# An antibody Fv on the surface of aspartate 1-decarboxylase

The surface we are looking at is a patchwork of loops, short stretches of strand and the edge of a helix, where charged side chains lie among small and nonpolar ones. It belongs to bacterial aspartate 1-decarboxylase, and an antibody Fv covers it with both VH and VL.

Here is the target: MLRQFLMAKIHGGTVTRCDLNYEGSCGLGEELLQASGIRPLEKVLVLNVSTGNRLETYAIRSATRGEIALNGAAARYASPGDKVIIIAFAILSDSEIATHRARILILNDRNQIKSAKLQRVSAR

And here is the starting Fv: VH: EVQLQESGPSLVKPSQTLSLTCSVTGVSVNDYLWNWIRKFPGNKFEYMGYILPKGKTSYNPSLKSRISFTRDTSKNQFYLKLNSVTTEDTATYYCAINNGEIWGAGTTVTVSS VL: DVVMTQSPVSLPVSLGDQASISCRSSQSLEDPLGTYQLHWFLQKPGQSPKLLIYKLNDRLSGVPDRFSGSGSGTDFTFKISRVEAEDLGVYFCFQDYTDHYTFGGGTKLEIK

Structure prediction before any mutation:
């Protein structure tokens, strides 16, 4: 049986840029990609805490440090300064659940990582 | 291509309010994070705080009772007001983008009677 | 507050020398991921401050590779492998690990 579990949660992100004319995506700076384990082209859920909107899109690498950008059609769901939660999920087999660690990042206003932890899946 | 330029009075009297402008070209002040920093005589820098898109601010606790930041997106400018100045506020004032990738050239303000 | 202590205050050099600048913090600047919130910038006479190195050792675009940063814990070092005339000015370390950002006192790089 395959089940979907949290892989990564980036909490307290601040949208730095919205570019309607760029290809639709969620741009993340290199540090956020590495720390979260999210790869470019990976599906992400973006929850906009400031507006209550949510969307599914894919991550891309941004060359700008500390960037969280919503591009193309995704730019309609946010404006710069909005607070967001970015979530990626893993699909795990039963044998993978016990060793799985979700990465949970908490950011400051500059999108610097204030806290990072690994969270296990609780026992049944 | 991003450029920042500080402007304002070079002389302010004690107890008055210091008002400074940072003019931005190359990007919108409605994007990114914008900083004010000052340098005292003797090469001592002090971080003053920042303003985010949508106007959220964060100030150095030592200044929080006297300082405010605002912005005007139509002029592509952001502003510093520092109330009740003393001679200890004599410094060169700088604005900067994000993590200090680009700074203005600074404007020197002297507080004296 | 995190106190940042730079040494030396003045560093006289000949062109072509190696230069080494020390910065110490009153607490660790290491974040939970093992990276360091310690940055270096230069102010040349009459010019804007210029960020050179971000988060310990990440050179910004356009910064020559003769500039480098290193360190761990509370002890950090900035080096210039061969000083050129354009490198003269005052170098500063800066930390943004805490909400109250603080700066070193500066090191003036000058000709002997």
């Amino acid at each position: 049986m395959l089940r979907q579990f949290l892989m990564a949660k980036i909490h307290g992100g601040t949208v730095t840029r919205c570019d309607l004319n760029y290809e639709g995506s969620c741009g993340l700076g290199e540090e956020l990609l590495q720390a979260s384990g999210i790869r470019p082209l990976e599906k992400v859920l973006v929850l906009n805490v400031s507006t209550g909107n949510r969307l599914e899109t894919y991550a891309i690498r941004s060359a700008t440090r500390g960037e969280i950008a919503l591009n193309g059609a995704a730019a309609r769901y946010a404006s710069p300064g909005d607070k967001v939660i970015i979530i990626a999920f893993a699909i795990l087999s039963d044998s993978e659940i016990a060793t799985h660690r979700a990465r949970i990042l908490i950011l400051n206003d500059r999108n610097q990582i204030k806290s990072a932890k690994l969270q296990r899946v609780s026992a049944r | 291509e991003v450029q920042l330029q500080e402007s304002g009075p070079s002389l302010v009297k004690p107890s008055q309010t210091l008002s400074l402008t940072c003019s931005v070209t190359g990007v919108s002040v409605n994007d990114y994070l914008w900083n004010w920093i000052r340098k005292f005589p003797g090469n001592k820098f002090e971080y003053m705080g920042y303003i985010l898109p949508k106007g959220k601010t964060s100030y150095n606790p030592s200044l929080k009772s006297r300082i405010s930041f605002t912005r005007d997106t139509s002029k592509n400018q952001f502003y510093l007001k520092l109330n009740s100045v003393t001679t200890e506020d004599t410094a060169t004032y700088y604005c900067a983008i994000n993590n200090g990738e680009i700074w203005g050239a600074g404007t020197t303000v002297t507080v004296s009677s | 507050d995190v106190v940042m202590t730079q040494s030396p205050v003045s560093l006289p050099v000949s062109l072509g020398d190696q230069a080494s600048i020390s910065c110490r913090s009153s607490q660790s600047l290491e974040d939970p991921l093992g990276t360091y919130q310690l940055h270096w910038f230069l102010q040349k006479p009459g010019q804007s401050p210029k960020l050179l190195i971000y988060k310990l050792n990440d050179r910004l675009s356009g910064v020559p590779d003769r500039f480098s940063g290193s360190g761990s814990g509370t002890d950090f070092t900035f080096k210039i492998s061969r000083v050129e005339a354009e490198d003269l000015g005052v170098y500063f370390c800066f930390q943004d690990y805490t909400d109250h950002y603080t700066f070193g006192g500066g090191t003036k790089l000058e000709i002997k």

Nobody has measured binding here, so every structure and every effect comes from a model's prediction. Residues are numbered sequentially along each chain, without an antibody numbering scheme. Antibody residues carry VH or VL, and the rest belong to the target. At each step we compare one mutation with the running best, which at first is the starting design.

## 1. VL threonine 35 to tryptophan

We begin in CDR-L1 with VL threonine 35 to tryptophan, and predicted affinity falls. The threonine only grazes Glu31, whereas the tryptophan lies against Glu31 and Gln34. The like-charge pairing of VL Asp31 with Glu31 also disappears. Both changes sound helpful, so the contacts do not explain the loss. We keep the threonine.

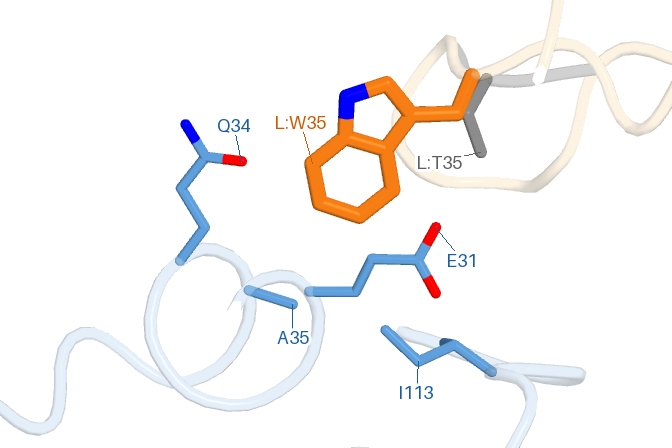
VL threonine 35 to tryptophan near Glu31, Gln34 and Ala35, with the old side chain gray, the new one orange and target residues blue. In every panel, a dashed line is a polar contact in that particular model; the text counts only contacts that most of the models share.

## 2. VH proline 53 to lysine

With VH proline 53 to lysine, in CDR-H2, computed binding goes down sharply. The proline rests against Pro80 and Gly81, while the lysine variant cannot be placed reliably on the target. A compact ring that stiffens its own loop probably suits this spot better than a long, charged chain. The proline stays.

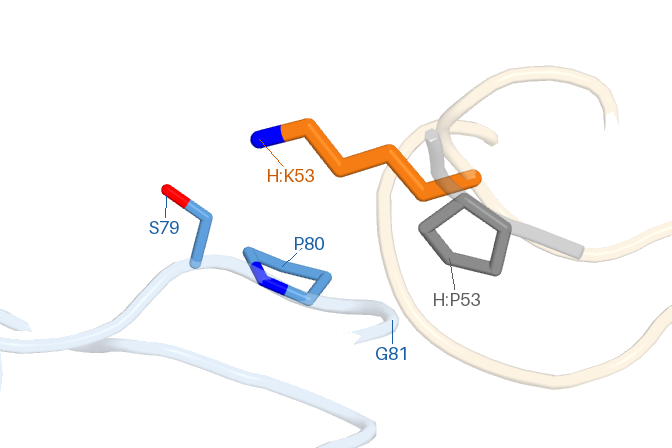
VH proline 53 to lysine, beside Ser79, Pro80 and Gly81.

## 3. VH tyrosine 32 to aspartate

Changing VH tyrosine 32 to aspartate leaves predicted affinity about level. This CDR-H1 tyrosine leans on Arg17 and makes a main-chain hydrogen bond with the backbone of Thr16. Aspartate gives up the packing but retains the bond, which needs no particular side chain. With nothing gained, the running best is unchanged.

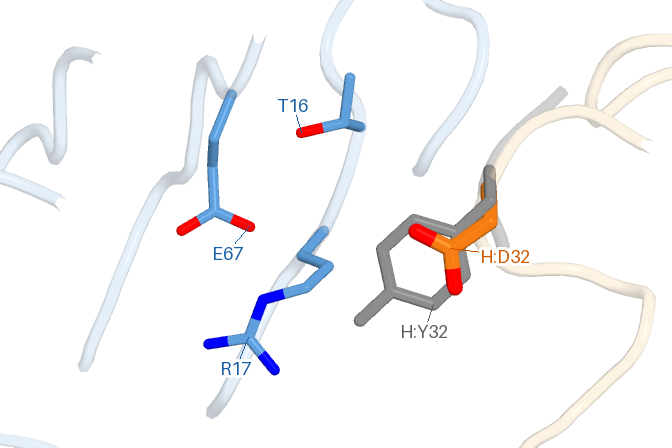
VH tyrosine 32 to aspartate, with Thr16, Arg17 and Glu67.

## 4. VH leucine 33 to phenylalanine

Next door, we take VH leucine 33 to phenylalanine, and predicted affinity rises. Leucine packs against Arg110, and the ring reaches Thr16 as well. Elsewhere, VH Tyr50 trades its contacts with Asp109 for packing on Arg110, VL Leu60 meets Arg65, and VH Lys54 loses its hydrogen bond to Ser79. Flat rings fit well against arginine, which may outweigh the lost polar contacts. This becomes the running best.

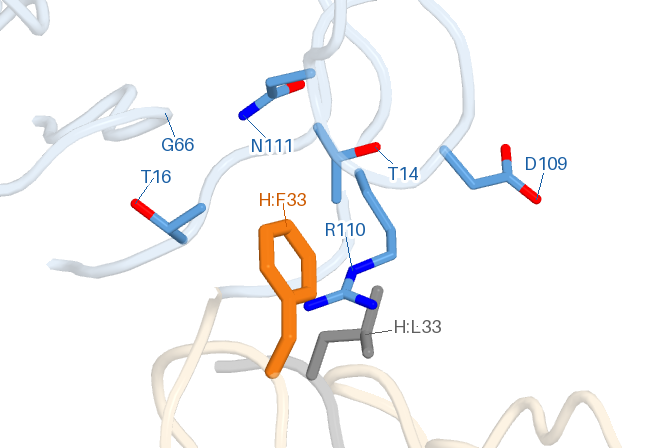
VH leucine 33 to phenylalanine, among Thr16, Asp109 and Arg110.

## 5. VL aspartate 96 to leucine

In CDR-L3, VL aspartate 96 to leucine makes predicted affinity decrease. The aspartate hydrogen-bonds to Gln112. Leucine packs against that residue but can bond only through the backbone. Other contacts drop away too, including VL Pro32 with Ile113 and VL Leu60 with Arg65. The site appears to prefer a polar side chain, and we retain aspartate.

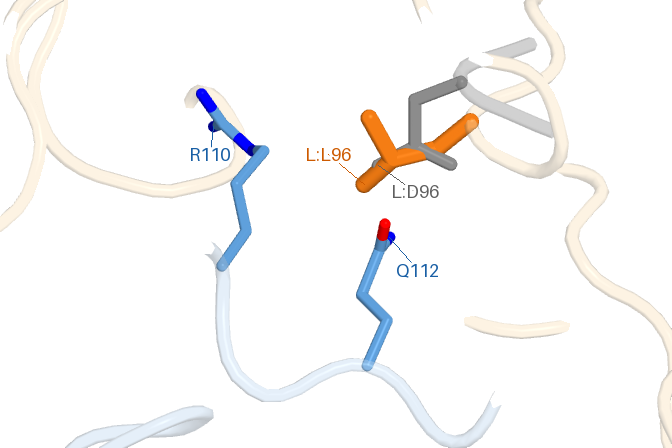
VL aspartate 96 to leucine, next to Arg110 and Gln112.

## 6. VL tyrosine 54 to glutamate

Now a framework position: VL tyrosine 54 to glutamate, and predicted affinity falls steeply. The tyrosine lies against Arg65. Glutamate forms a salt bridge with that arginine, as does VL Asp96, but the existing bridge from VL Asp58 is lost, along with packing by VL Leu60. New charge pairs seem a poor substitute for the ring and the arrangement around it. We stay with tyrosine.

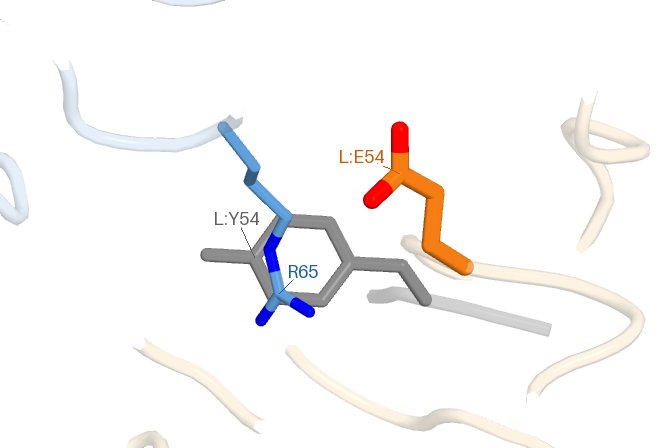
VL tyrosine 54 to glutamate, facing Arg65.

## 7. VL glutamine 37 to leucine

After VL glutamine 37 to leucine, computed binding hardly moves. Both side chains merely brush Gln112 from CDR-L1, so there is probably little to gain or lose. The mutation is not carried forward.

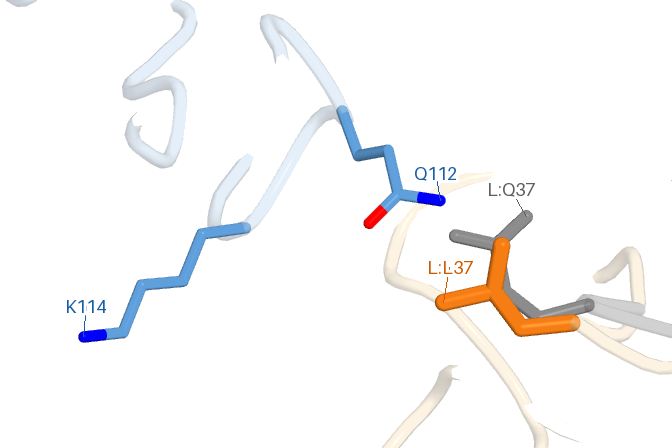
VL glutamine 37 to leucine, near Gln112 and Lys114.

## 8. VH phenylalanine 33 to glycine

We return to CDR-H1 for VH phenylalanine 33 to glycine, and predicted affinity decreases by a wide margin. The ring that touched Thr16 and Arg110 is gone, and no dependable pose emerges. Glycine presumably leaves a gap and loosens the loop. Its three variants suggest that this position rewards nonpolar bulk, so phenylalanine remains.

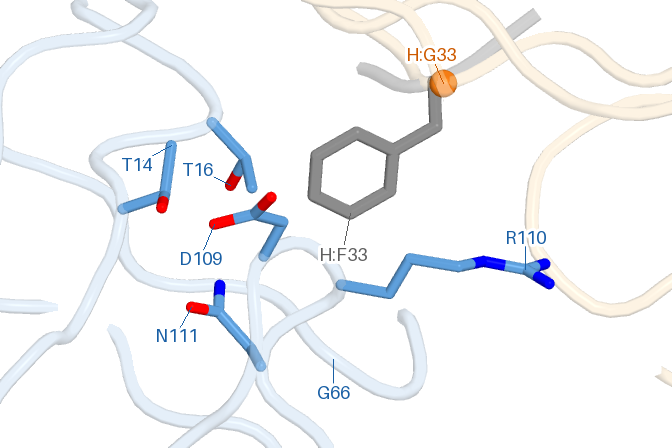
VH phenylalanine 33 to glycine, with Thr16, Asp109 and Arg110.

## 9. VH tyrosine 50 to glutamate

For VH tyrosine 50 to glutamate, in CDR-H2, computed binding goes a long way down. The tyrosine packs against Arg110, and with glutamate the model is unsure where the antibody sits. An acid might pair with arginine, but it offers no broad face, and the neighbouring Asp109 could repel it. We keep the ring.

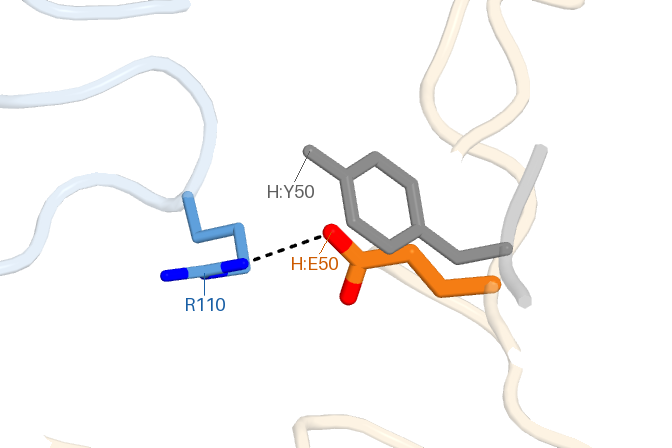
VH tyrosine 50 to glutamate, alongside Arg110.

## 10. VL tyrosine 54 to lysine

With VL tyrosine 54 to lysine, predicted affinity falls a great deal. Unlike the ring, lysine scarcely reaches Arg65. The VL Asp58 salt bridge breaks again while VL Asp96 picks one up, and VL Pro32 and VL Leu33 come off Ile113. Since both charges fare badly here, losing the ring is the likelier common cause. The running best stands.

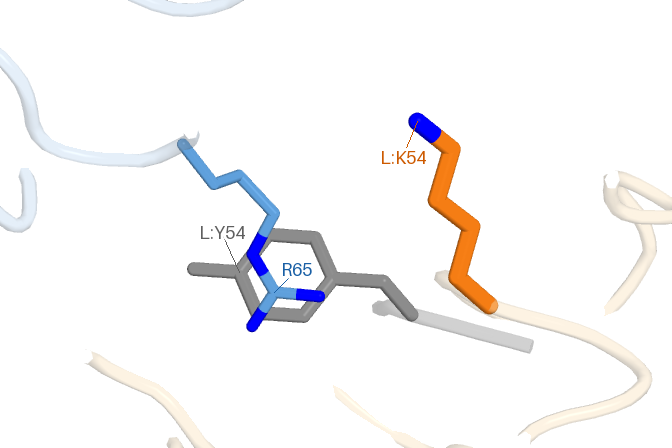
VL tyrosine 54 to lysine, shown with Arg65.

## 11. VH tyrosine 32 to asparagine

When we change VH tyrosine 32 to asparagine, computed binding goes down. In the current running best, the tyrosine hydrogen-bonds to Arg17 and packs against Arg17 and Thr64. Asparagine preserves only the backbone bond to Thr16. Why was aspartate tolerated earlier? The ring was doing less in that design, and a negative charge near Arg17 may have compensated. Tyrosine stays.

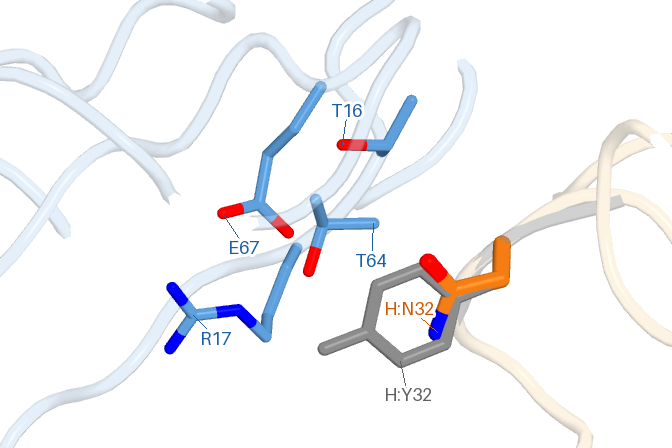
VH tyrosine 32 to asparagine, among Thr16, Arg17, Thr64 and Glu67.

## 12. VL leucine 33 to valine

Back in CDR-L1, we shorten VL leucine 33 to valine, and predicted affinity increases. Leucine touches Glu31, Ala35 and Ile113. Valine holds on to the nonpolar pair and clears the glutamate, while VL Asp96 adds a backbone hydrogen bond to Gln112. The smaller side chain may fit this patch without crowding a charged group. We carry it forward in the new running best.

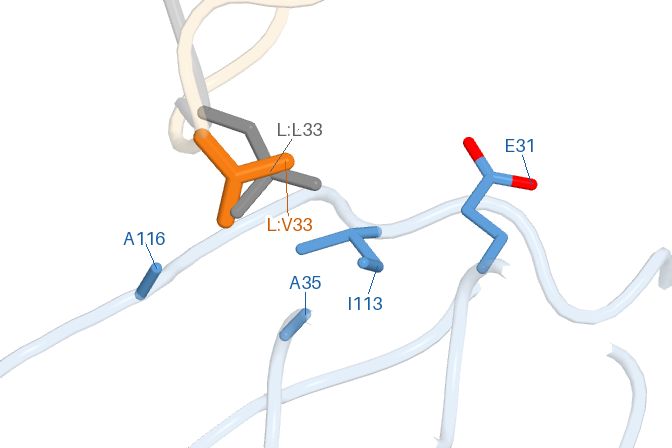
VL leucine 33 to valine, beside Glu31, Ala35 and Ile113.

## 13. VH asparagine 99 to glutamine

In CDR-H3, VH asparagine 99 to glutamine sends computed binding down. Both residues only skim Arg65 and Arg110, and glutamine also brushes Gly66. The larger change is nearby: Arg110 loses its hydrogen bonds with VH Asn35, VH Tyr47 and VH Asn98, and gains a salt bridge with VL Asp99. The longer side chain may disturb this network without adequately replacing it. We keep asparagine.

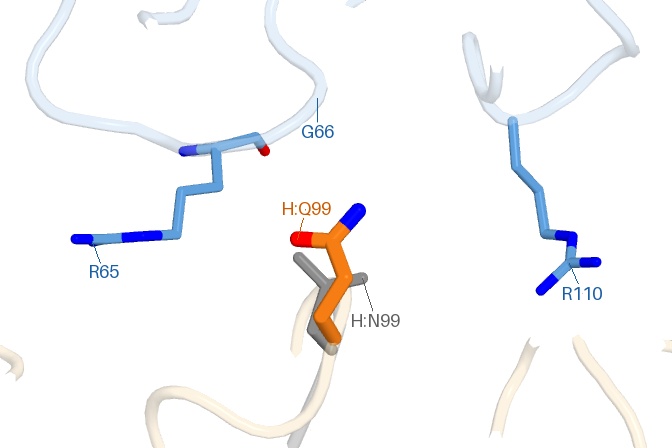
VH asparagine 99 to glutamine, with Arg65, Gly66 and Arg110.

## 14. VL tyrosine 54 to threonine

On changing VL tyrosine 54 to threonine, predicted affinity decreases. Threonine still packs against Arg65, and VH Asn99 and VL Asp96 engage it too. Yet VL Asp58 and VL Leu60 let go of it, and VL Asp96 loses a hydrogen bond to Gln112. Every replacement here has cost the VL Asp58 salt bridge, suggesting that the ring holds Arg65 in position. Tyrosine is retained.

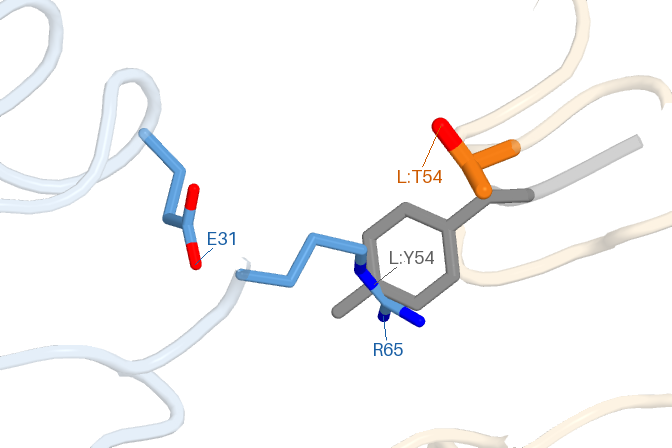
VL tyrosine 54 to threonine, with Glu31 and Arg65.

## 15. VH leucine 52 to tyrosine

We try VH leucine 52 to tyrosine in CDR-H2, and predicted affinity falls heavily. Both pack against Asp109, and tyrosine adds a hydrogen bond to it. VH Phe33 now touches Asp109 too, while VH Lys54 stops packing against Asp82. Crowding is possible, but these contacts do not account for so large a loss. Leucine stays.

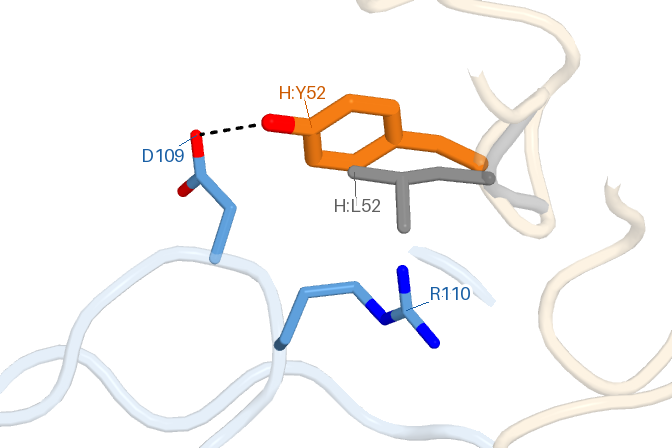
VH leucine 52 to tyrosine, near Asp109 and Arg110.

## 16. VH asparagine 98 to histidine

With VH asparagine 98 to histidine, in CDR-H3, computed binding goes up. Asparagine makes a backbone hydrogen bond with Arg110, whereas histidine bonds to the main chain of Arg65. VH Tyr32 gains packing on Thr16 and Thr64 and a hydrogen bond to Glu67. In exchange, VH Phe33 leaves Thr16, and VH Asn35 and VH Tyr47 release Arg110.

Those bonds to Arg110 also vanished in step 13, so their loss alone does not decide the outcome. Here the new anchor and the better-seated tyrosine seem to more than repay it. This becomes the running best.

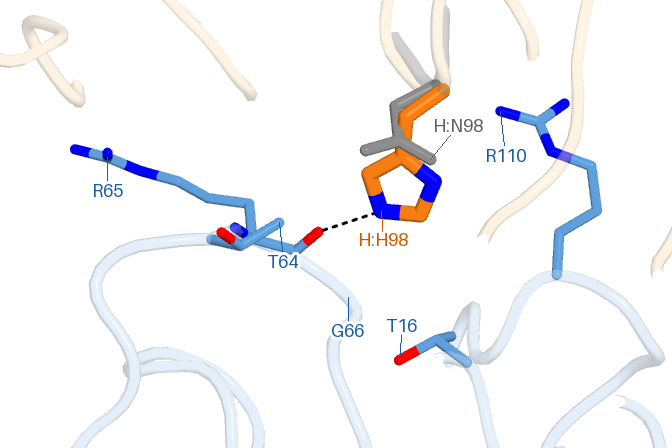
VH asparagine 98 to histidine, among Thr16, Thr64, Arg65 and Arg110.

## What this target asks of a binder

The best design overall combines VH leucine 33 to phenylalanine, VL leucine 33 to valine and VH asparagine 98 to histidine. Its predicted affinity is far above that of the starting design, and its interface is modelled with confidence.

Here is its sequence: VH: EVQLQESGPSLVKPSQTLSLTCSVTGVSVNDYFWNWIRKFPGNKFEYMGYILPKGKTSYNPSLKSRISFTRDTSKNQFYLKLNSVTTEDTATYYCAIHNGEIWGAGTTVTVSS VL: DVVMTQSPVSLPVSLGDQASISCRSSQSLEDPVGTYQLHWFLQKPGQSPKLLIYKLNDRLSGVPDRFSGSGSGTDFTFKISRVEAEDLGVYFCFQDYTDHYTFGGGTKLEIK

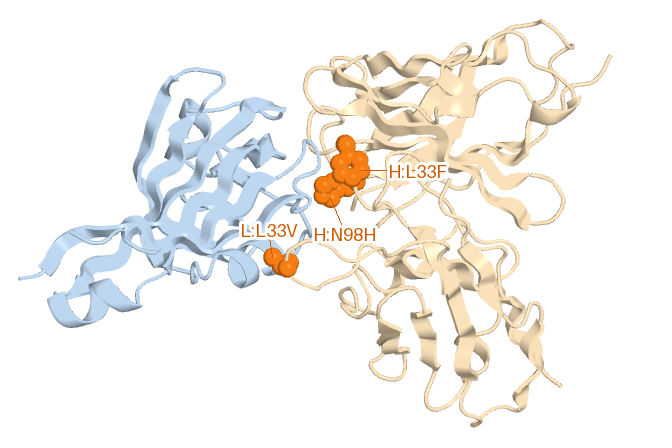
The whole final complex, with the target pale blue, the binder pale orange and the side chains that differ from the start as orange spheres.

The predictions favor aromatic rings against the target's arginines, with charged partners alongside. Arg110 takes VH Phe33, VH Tyr50 and VL Tyr101, plus a salt bridge from VL Asp96, which also bonds to Gln112. Arg65 takes VL Tyr54 and VL Leu60, a salt bridge from VL Asp58, and a bond to its backbone from VH His98. Arg17 meets VH Tyr32, which also reaches Thr16, Thr64 and Glu67.

Around these centres, the predictions favor modest nonpolar side chains: VH Pro53 on Pro80 and Gly81, VH Leu52 on Asp109, and VL Val33 at Ile113. VH Lys54 and VH Lys56 pair with Asp82 and Asp109, though neither was varied.

They argue against swapping the rings at VH 50 and VL 54 for charges, emptying VH 33, making VL 96 nonpolar, or putting larger residues at VH 52, VH 53, VH 99 and VL 35. On this surface, a new contact is expected to help only when the surrounding fit is preserved or improved.